A minibinder against a Caulobacterales response regulatory domain

The starting design was a helical minibinder of 72 residues, modelled with its first and fourth helices against a response regulatory domain-containing protein from Caulobacterales. Every structure and effect described here was predicted, and none was measured.

Target sequence: MKPPSKVMIVEDEALVAMMVEDMLGDLGCEVAGSFGAVDDALAWLDSGQPAPDGAVLDVNIGGEMVFPVAEALREQGVPFVFATGYGDLPRRGFENVEVLAKPINVGALRQAIDKFRAG

Starting binder sequence: SRREADLAWLRRLAAASSQIPERVGEMLIGVYESDDPEAAAAEAIREIRERGQDRPELHQVLEYIIVRRRAQ

The two are predicted to dock like this:
Amino acid sequence: MKPPSKVMIVEDEALVAMMVEDMLGDLGCEVAGSFGAVDDALAWLDSGQPAPDGAVLDVNIGGEMVFPVAEALREQGVPFVFATGYGDLPRRGFENVEVLAKPINVGALRQAIDKFRAG
Amino acid sequence: SRREADLAWLRRLAAASSQIPERVGEMLIGVYESDDPEAAAAEAIREIRERGQDRPELHQVLEYIIVRRRAQ
């Protein structure tokens, strides 16, 4: 794959989002978009922009669950992983999706992103 | 250089965090600049807690700062 992978981020804590952006840059990726709310992420996916190559989704975004975004990505054929700081994982319909424990380890993120390209 | 890029990133992070007191931003940069970042992070956590300013996100950022220093 010649161009860098473009990865979408959904995370409501700005500090964590900026940290994930920095990790992606170190891994040779670009940030397709970074969103702190489910509705903003959904609007972007529906905006006619090119689909991202993958996504990193925080499961709980300020008390709102990210699963509508995960469904939209699945419908567009975009691979993704979840990130969670807790064992709280009501993952109906997403049992096969990889979960990264927070704090996100750069090595774990690289392995997840490498799998995006294999699909 | 890598150090210059890391410090530029830390300054942007500290400035972008409108809910983080200026002192906390200074401590994050200080941990990166320290001769012993693990010890400096432990001290920063103690000070943040004494000020009533501790948040789980700061611990994640401090761990990442240590990782960035170790990579140099």
């Amino acid at each position: 794959m010649k161009p860098p992978s473009k990865v979408m981020i959904v995370e409501d804590e700005a500090l964590v989002a900026m940290m994930v952006e920095d990790m992606l840059g170190d891994l040779g990726c670009e940030v397709a978009g970074s969103f702190g709310a489910v509705d903003d992420a959904l609007a972007w996916l529906d905006s006619g922009q090119p689909a991202p190559d993958g996504a990193v989704l925080d499961v709980n975004i300020g008390g709102e669950m990210v699963f509508p975004v995960a469904e939209a990505l699945r419908e567009q054929g975009v691979p993704f992983v979840f990130a969670t700081g807790y064992g709280d994982l009501p993952r109906r319909g997403f049992e096969n999706v990889e979960v990264l424990a927070k704090p996100i380890n750069v090595g774990a993120l690289r392995q997840a992103i490498d799998k995006f390209r294999a699909g | 250089s890598r150090r210059e890029a890391d410090l530029a990133w830390l300054r942007r992070l500290a400035a972008a965090s409108s809910q983080i007191p200026e002192r906390v931003g200074e401590m994050l940069i200080g941990v990166y600049e320290s001769d012993d970042p693990e010890a400096a992070a432990a001290e920063a956590i103690r000070e943040i807690r004494e000020r009533g300013q501790d948040r789980p996100e700061l611990h994640q950022v401090l761990e990442y700062i240590i990782v960035r220093r170790r990579a140099q």

The target offered a hydrophobic patch of Leu15, Val16, Met18, Met19 and Met23, bordered by acidic Glu13, Asp22 and Asp26 and a loop carrying Lys102 and Pro103. The binder covered the patch with Trp9, Leu13, Ile20, Leu58 and Tyr64, and met the acids with Arg55 and Arg68. Each mutant of the binder was made from, and compared with, the best design so far, called the parent sequence.

Tyr64Arg, in helix 4, was predicted to be neutral. Like tyrosine, arginine lay against target Met19 and Met23, but it replaced a hydrogen bond to target Asp22 with salt bridges to Asp22 and Asp26. Its long stem and charged tip apparently compensated for the ring. Only improvements were carried forward, so tyrosine stayed.

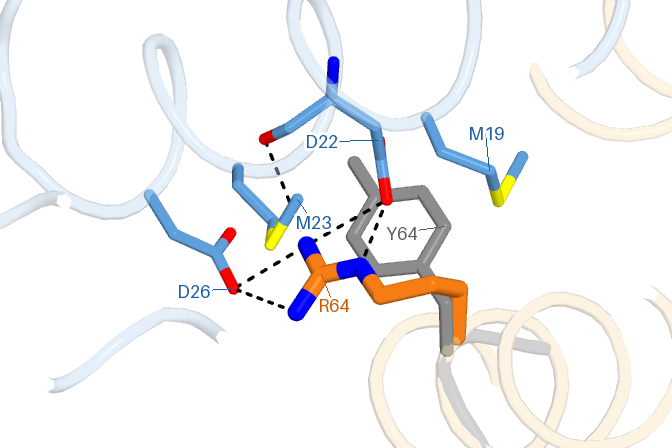
Tyr64Arg, with the old side chain in gray, the new in orange, and target Met19, Asp22, Met23 and Asp26 in blue. Throughout, dashed lines are the polar contacts of just the one model drawn; only those that persist from model to model count as bonds in the text.

Ser17Leu, in helix 1, ranked worse. Serine had only grazed target Leu15, and the mutant could not be placed reliably on the target. Leucine may have been too bulky for this margin of the interface.

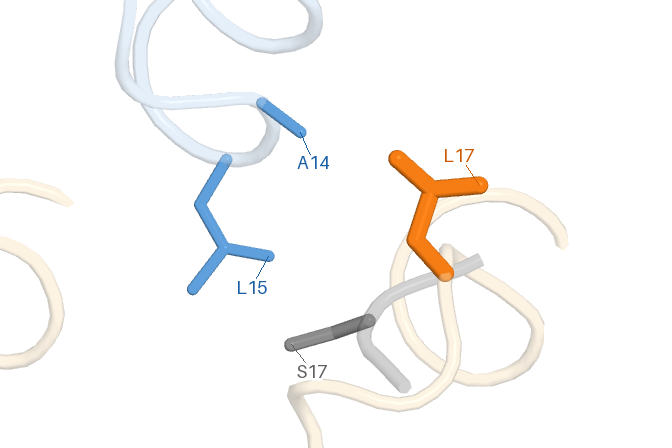
Ser17Leu beside target Ala14 and Leu15.

Glu4Ala and Leu13Pro in helix 1, with Ile48Met in helix 3, left predicted binding unchanged. Positions 4 and 48 made no lasting contact, while proline gave up the leucine's packing on target Leu15 and Met18. The binder shifted, bringing its Arg12 into a salt bridge with target Glu21 and its Ile20 and Leu28 onto target Ala14 and Met18, which perhaps offset the loss.

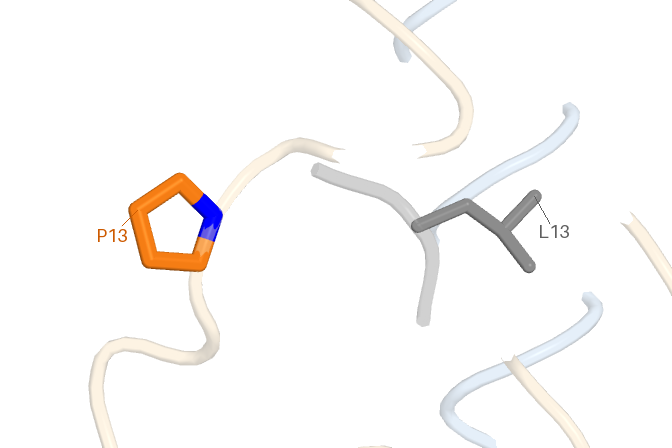
Leu13Pro, with the old binder laid onto the new pose and no target residue near enough to draw.

With Arg55Phe, in a loop, predicted binding was reduced. Arginine had formed a salt bridge with target Glu13, which phenylalanine cannot do. That loss may explain why the binding mode became uncertain.

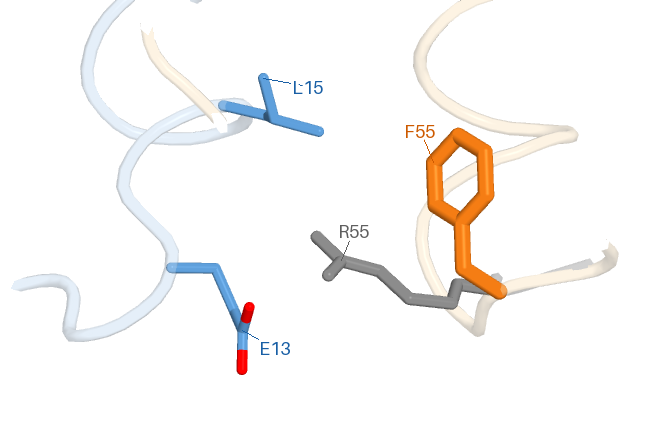
Arg55Phe beside target Glu13 and Leu15.

Glu57Met, Glu63Asp and Arg68Pro, all in helix 4, weakened the modelled interaction, and no dependable complex emerged. Methionine removed a negative charge near target Glu13, and Glu63 had only brushed target Pro103. Proline, however, could not keep the arginine's salt bridges to target Asp22 and Asp26, a plausible cost that was not tested alone.

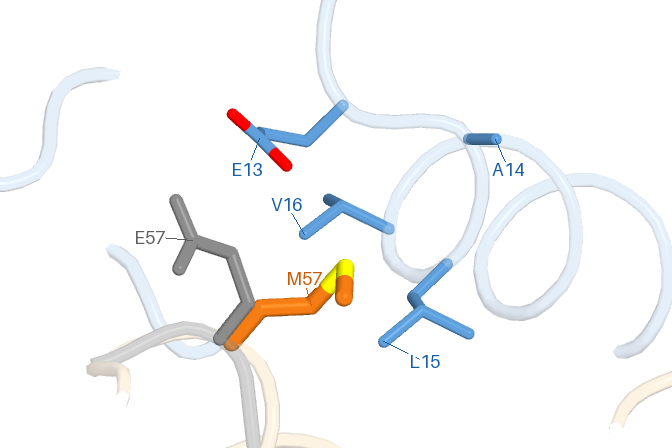
Glu57Met with target Glu13, Ala14, Leu15 and Val16.

A mutant combining Ala16Ser, Glu57Val, Glu63Arg and Tyr64Ile was less likely to bind, by the model. Its placement was unclear, and the changes could not be separated. Tyr64Ile was one suspect, since isoleucine is hydrophobic enough for the target's methionines but, unlike tyrosine or arginine, offers target Asp22 no polar partner.

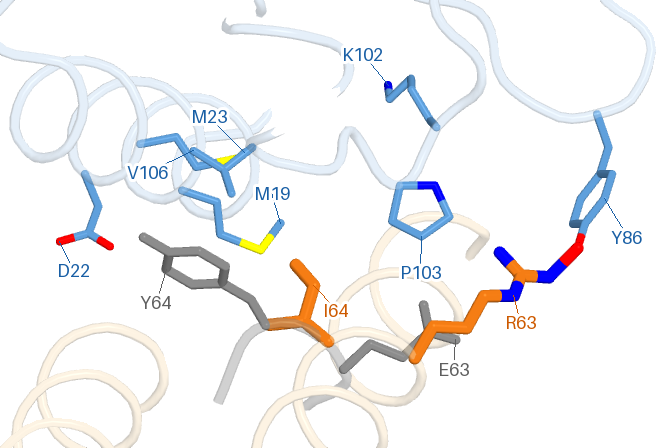
Tyr64Ile and Glu63Arg with target residues including Met19, Asp22, Met23 and Pro103.

Glu57Tyr, Val61Leu and Glu63Pro, in helix 4, together ranked better and entered the parent sequence. Tyrosine removed the like charge beside target Glu13 and rested on target Leu15. Leucine packed against target Leu15 and Met19, which the shorter valine had scarcely reached, and proline settled on target Pro103. Binder Gln60 also gained contacts with target Val16, Met19 and Lys102. Fuller packing and less repulsion probably contributed, although no single change could be credited.

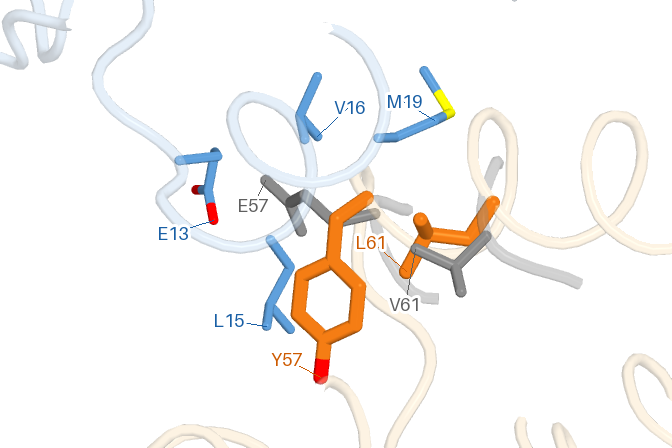
Glu57Tyr and Val61Leu with target Glu13, Leu15, Val16 and Met19.

The combination of Ile20Val, Tyr57Ile, Gln60Glu and Arg68Asn was predicted to be strongly deleterious. With no trustworthy structure, only the old contacts suggested reasons. The side chains at 20 and 57, both on target Leu15, became smaller, glutamate put a charge beside target Val16 and Met19, and asparagine lacked the charge to pair with target Asp22 and Asp26.

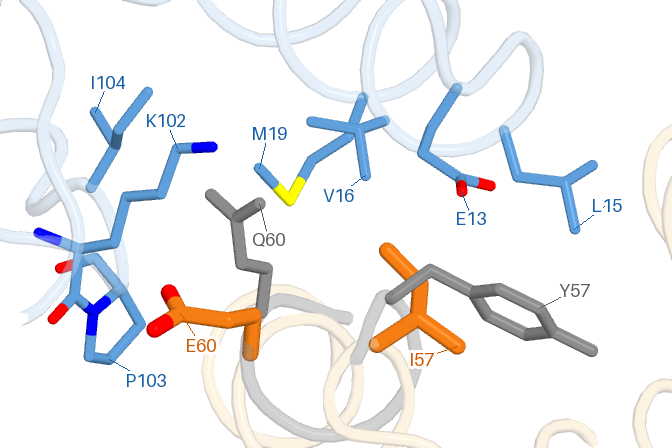
Gln60Glu and Tyr57Ile with target residues including Leu15, Val16, Met19 and Lys102.

Ala16Ser, Ile20Arg, His59Arg and Tyr64His together ranked far worse, and the binding mode was unresolved. Serine and arginine brought polarity to positions 16 and 20, which had touched target Met18 and Leu15. Histidine may also have been too small to replace Tyr64 across target Met19, Asp22, Met23 and Val106.

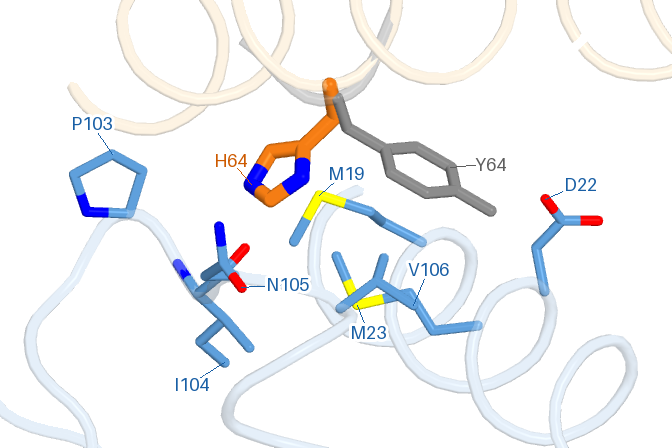
Tyr64His with target residues including Met19, Asp22, Met23 and Val106.

Leu61Met alone greatly reduced predicted binding. Leucine had fitted against target Leu15 and Met19, whereas the mutant found no definite position. Both side chains are hydrophobic, so the branched shape of leucine probably suited this site better than a longer, more flexible chain.

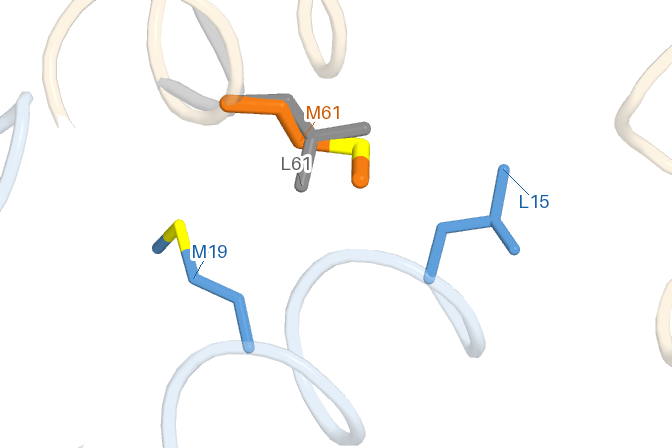
Leu61Met beside target Leu15 and Met19.

With Leu13Glu, Tyr64Glu and Arg68Leu, the modelled interaction became much weaker and its geometry doubtful. One new acid replaced a leucine lying on target Leu15, and the other replaced the hydrogen-bond partner of target Asp22. With the salt bridges of Arg68 also removed, repulsion from the target's acidic edge was a likely cause.

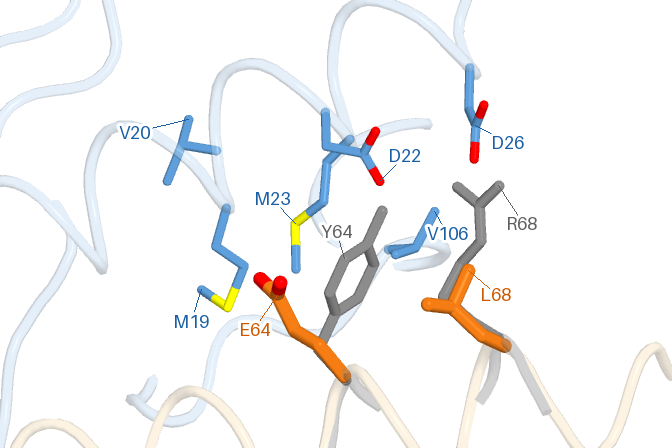
Tyr64Glu and Arg68Leu with target residues including Met19, Asp22, Met23 and Asp26.

The mutant carrying Arg12Pro, Leu13Phe, Leu61Tyr and Tyr64Gln was much less likely to bind, by the model, and had no settled orientation. Proline may have disturbed helix 1, the rings at 13 and 61 may have crowded target Leu15, and glutamine offered less surface to the target's methionines. Their shares of the loss were unknown.

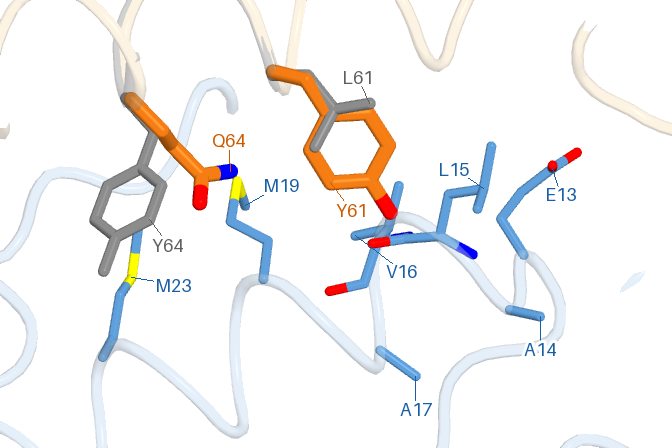
Tyr64Gln and Leu61Tyr with target residues including Leu15, Val16, Met19 and Met23.

Gln60Leu, in helix 4, ranked far worse. Glutamine had lain between target Val16 and Met19 on one side and Lys102 and Pro103 on the other. The mutant gave no reliable structure, but a branched, nonpolar side chain presumably suited this junction of helix and loop less well than a slender one with a polar tip.

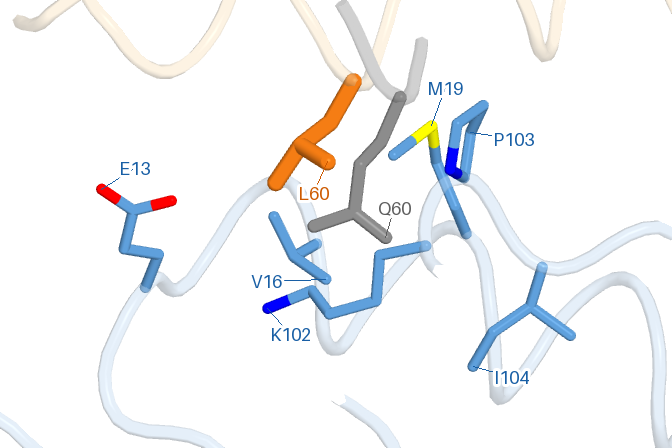
Gln60Leu with target residues including Val16, Met19, Lys102 and Pro103.

Arg12Phe, in helix 1, was predicted to be deleterious and left the docking uncertain. Arginine had made only glancing contact with target Met18, so the contacts did not explain the result.

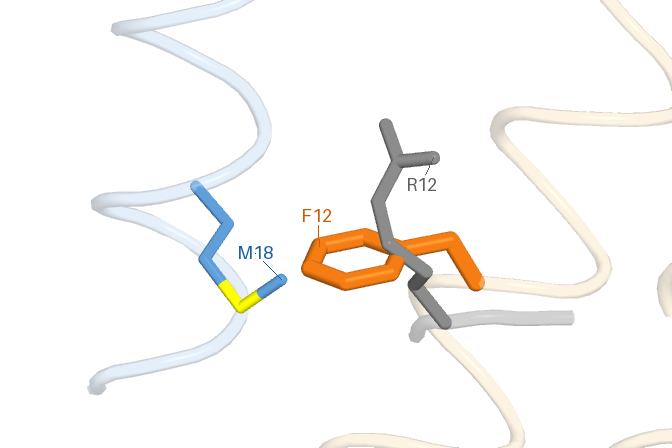
Arg12Phe beside target Met18.

After Tyr57Glu, His59Tyr, Gln60Ala and Pro63Leu, predicted binding was sharply reduced, with no clear arrangement of the complex. Glutamate returned an acid to the neighbourhood of target Glu13, alanine was too short to span the contacts of Gln60, and the proline resting on target Pro103 was gone. Any of these could have contributed.

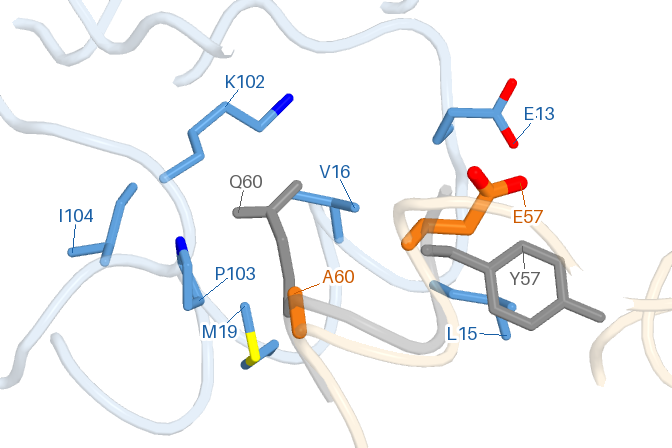
Gln60Ala and Tyr57Glu with target residues including Glu13, Leu15, Met19 and Pro103.

Leu28Ala, Gly52Arg, Gln53Ile and Tyr64Arg made the modelled interaction much weaker, and the binder's position could not be established. Of the replaced residues, only Tyr64 had steadily touched the target. Since Tyr64Arg had been neutral in the starting design, either the other changes disturbed the binder's fold or arginine was less acceptable in this parent sequence.

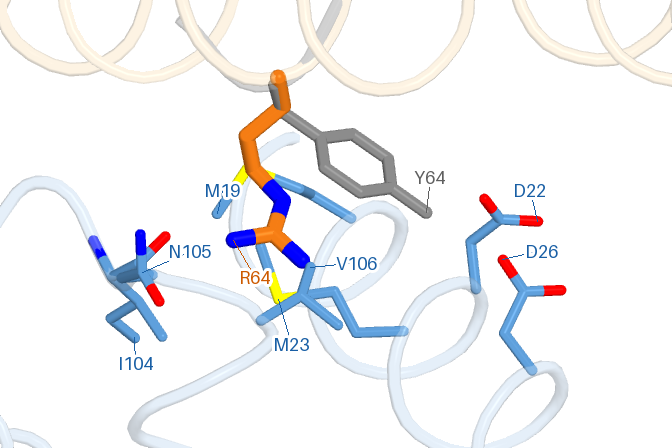
Tyr64Arg with target residues including Met19, Asp22, Asp26 and Val106.

Leu28Phe, in helix 2, was predicted to be beneficial and joined the parent sequence. Leucine had made no lasting contact, and the larger ring only just reached target Leu15. So slight a contact hardly explained the gain, which may have come from packing within the binder.

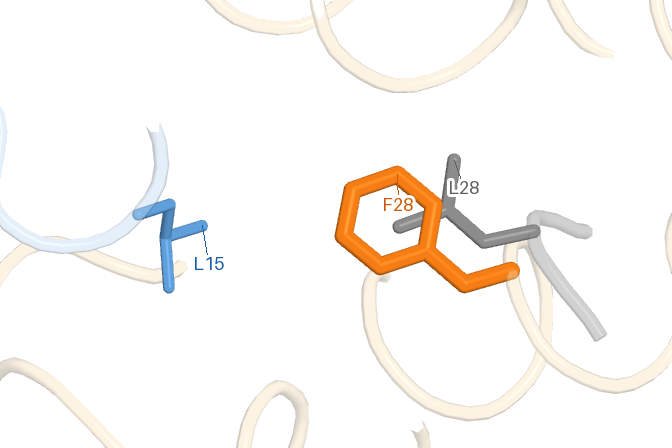
Leu28Phe beside target Leu15.

Ile20Thr, in a loop, ranked far worse and yielded no credible binding mode. In this parent sequence Ile20 no longer touched the target steadily, so no lost contact accounted for the result.

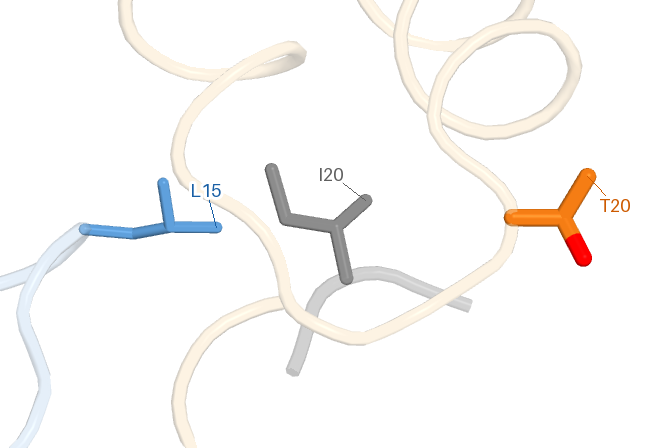
Ile20Thr, laid onto the earlier pose, beside target Leu15.

When Ile20Thr came with Gly30Ala in helix 2 and Ala39Arg and Ile48Met in helix 3, predicted binding was greatly improved, and all four changes were kept. None of these positions held a steady target contact before or after, although binder Tyr57 gained packing against target Glu13. The effect was presumably indirect, perhaps through a firmer fold, since alanine favors helices more than glycine does. As threonine alone had been deleterious, the gain appeared to need at least one of its companions.

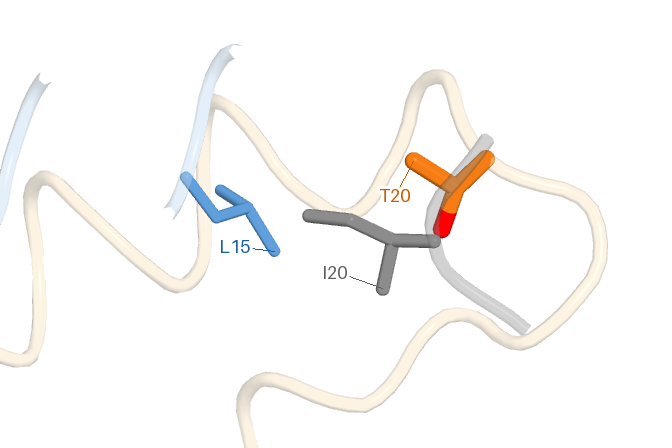
Ile20Thr with target Leu15.

This mutant was the best design overall and ranked far better than the start. It carried Ile20Thr, Leu28Phe, Gly30Ala, Ala39Arg, Ile48Met, Glu57Tyr, Val61Leu and Glu63Pro, and its interface was predicted with confidence.

Final binder sequence: SRREADLAWLRRLAAASSQTPERVGEMFIAVYESDDPERAAAEAIREMRERGQDRPYLHQLLPYIIVRRRAQ

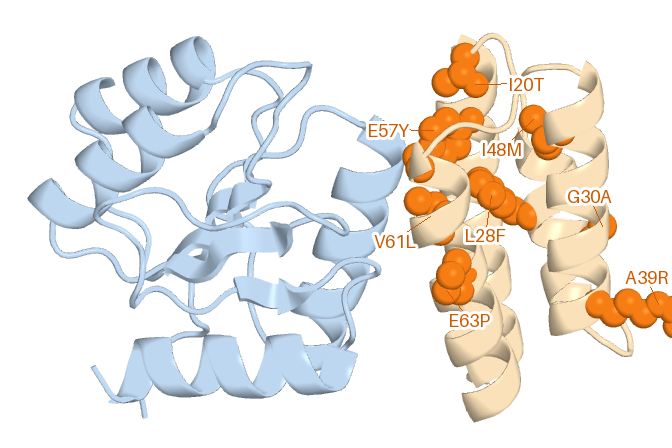
The final complex, with the target in pale blue, the binder in pale orange, and side chains that differ from the start as orange spheres.

The predictions favored a binder that covered the target's hydrophobic patch closely and complemented its acidic border. Helix 4 carried most of the interface, with an uncharged ring at 57 on target Glu13 and Leu15, glutamine at 60 between the target's helix and loop, leucine at 61 on target Leu15, Val16 and Met19, and proline at 63 on target Pro103. Position 64 suited a long side chain with a polar tip, such as tyrosine, serving both the target's methionines and Asp22, while arginine at 68 paired with target Asp22 and Asp26. From helix 1, Trp9, Leu13 and the small Ala16 and Ser17 completed the cover.

Single changes argued against bulk at 17, leucine at 60, methionine at 61, and phenylalanine in place of Arg12 or Arg55. Combined changes suggested, less directly, avoiding acids opposite the target's acids and keeping Arg68. Added hydrophobicity was not favored for its own sake, and positions outside the interface were best judged in combination.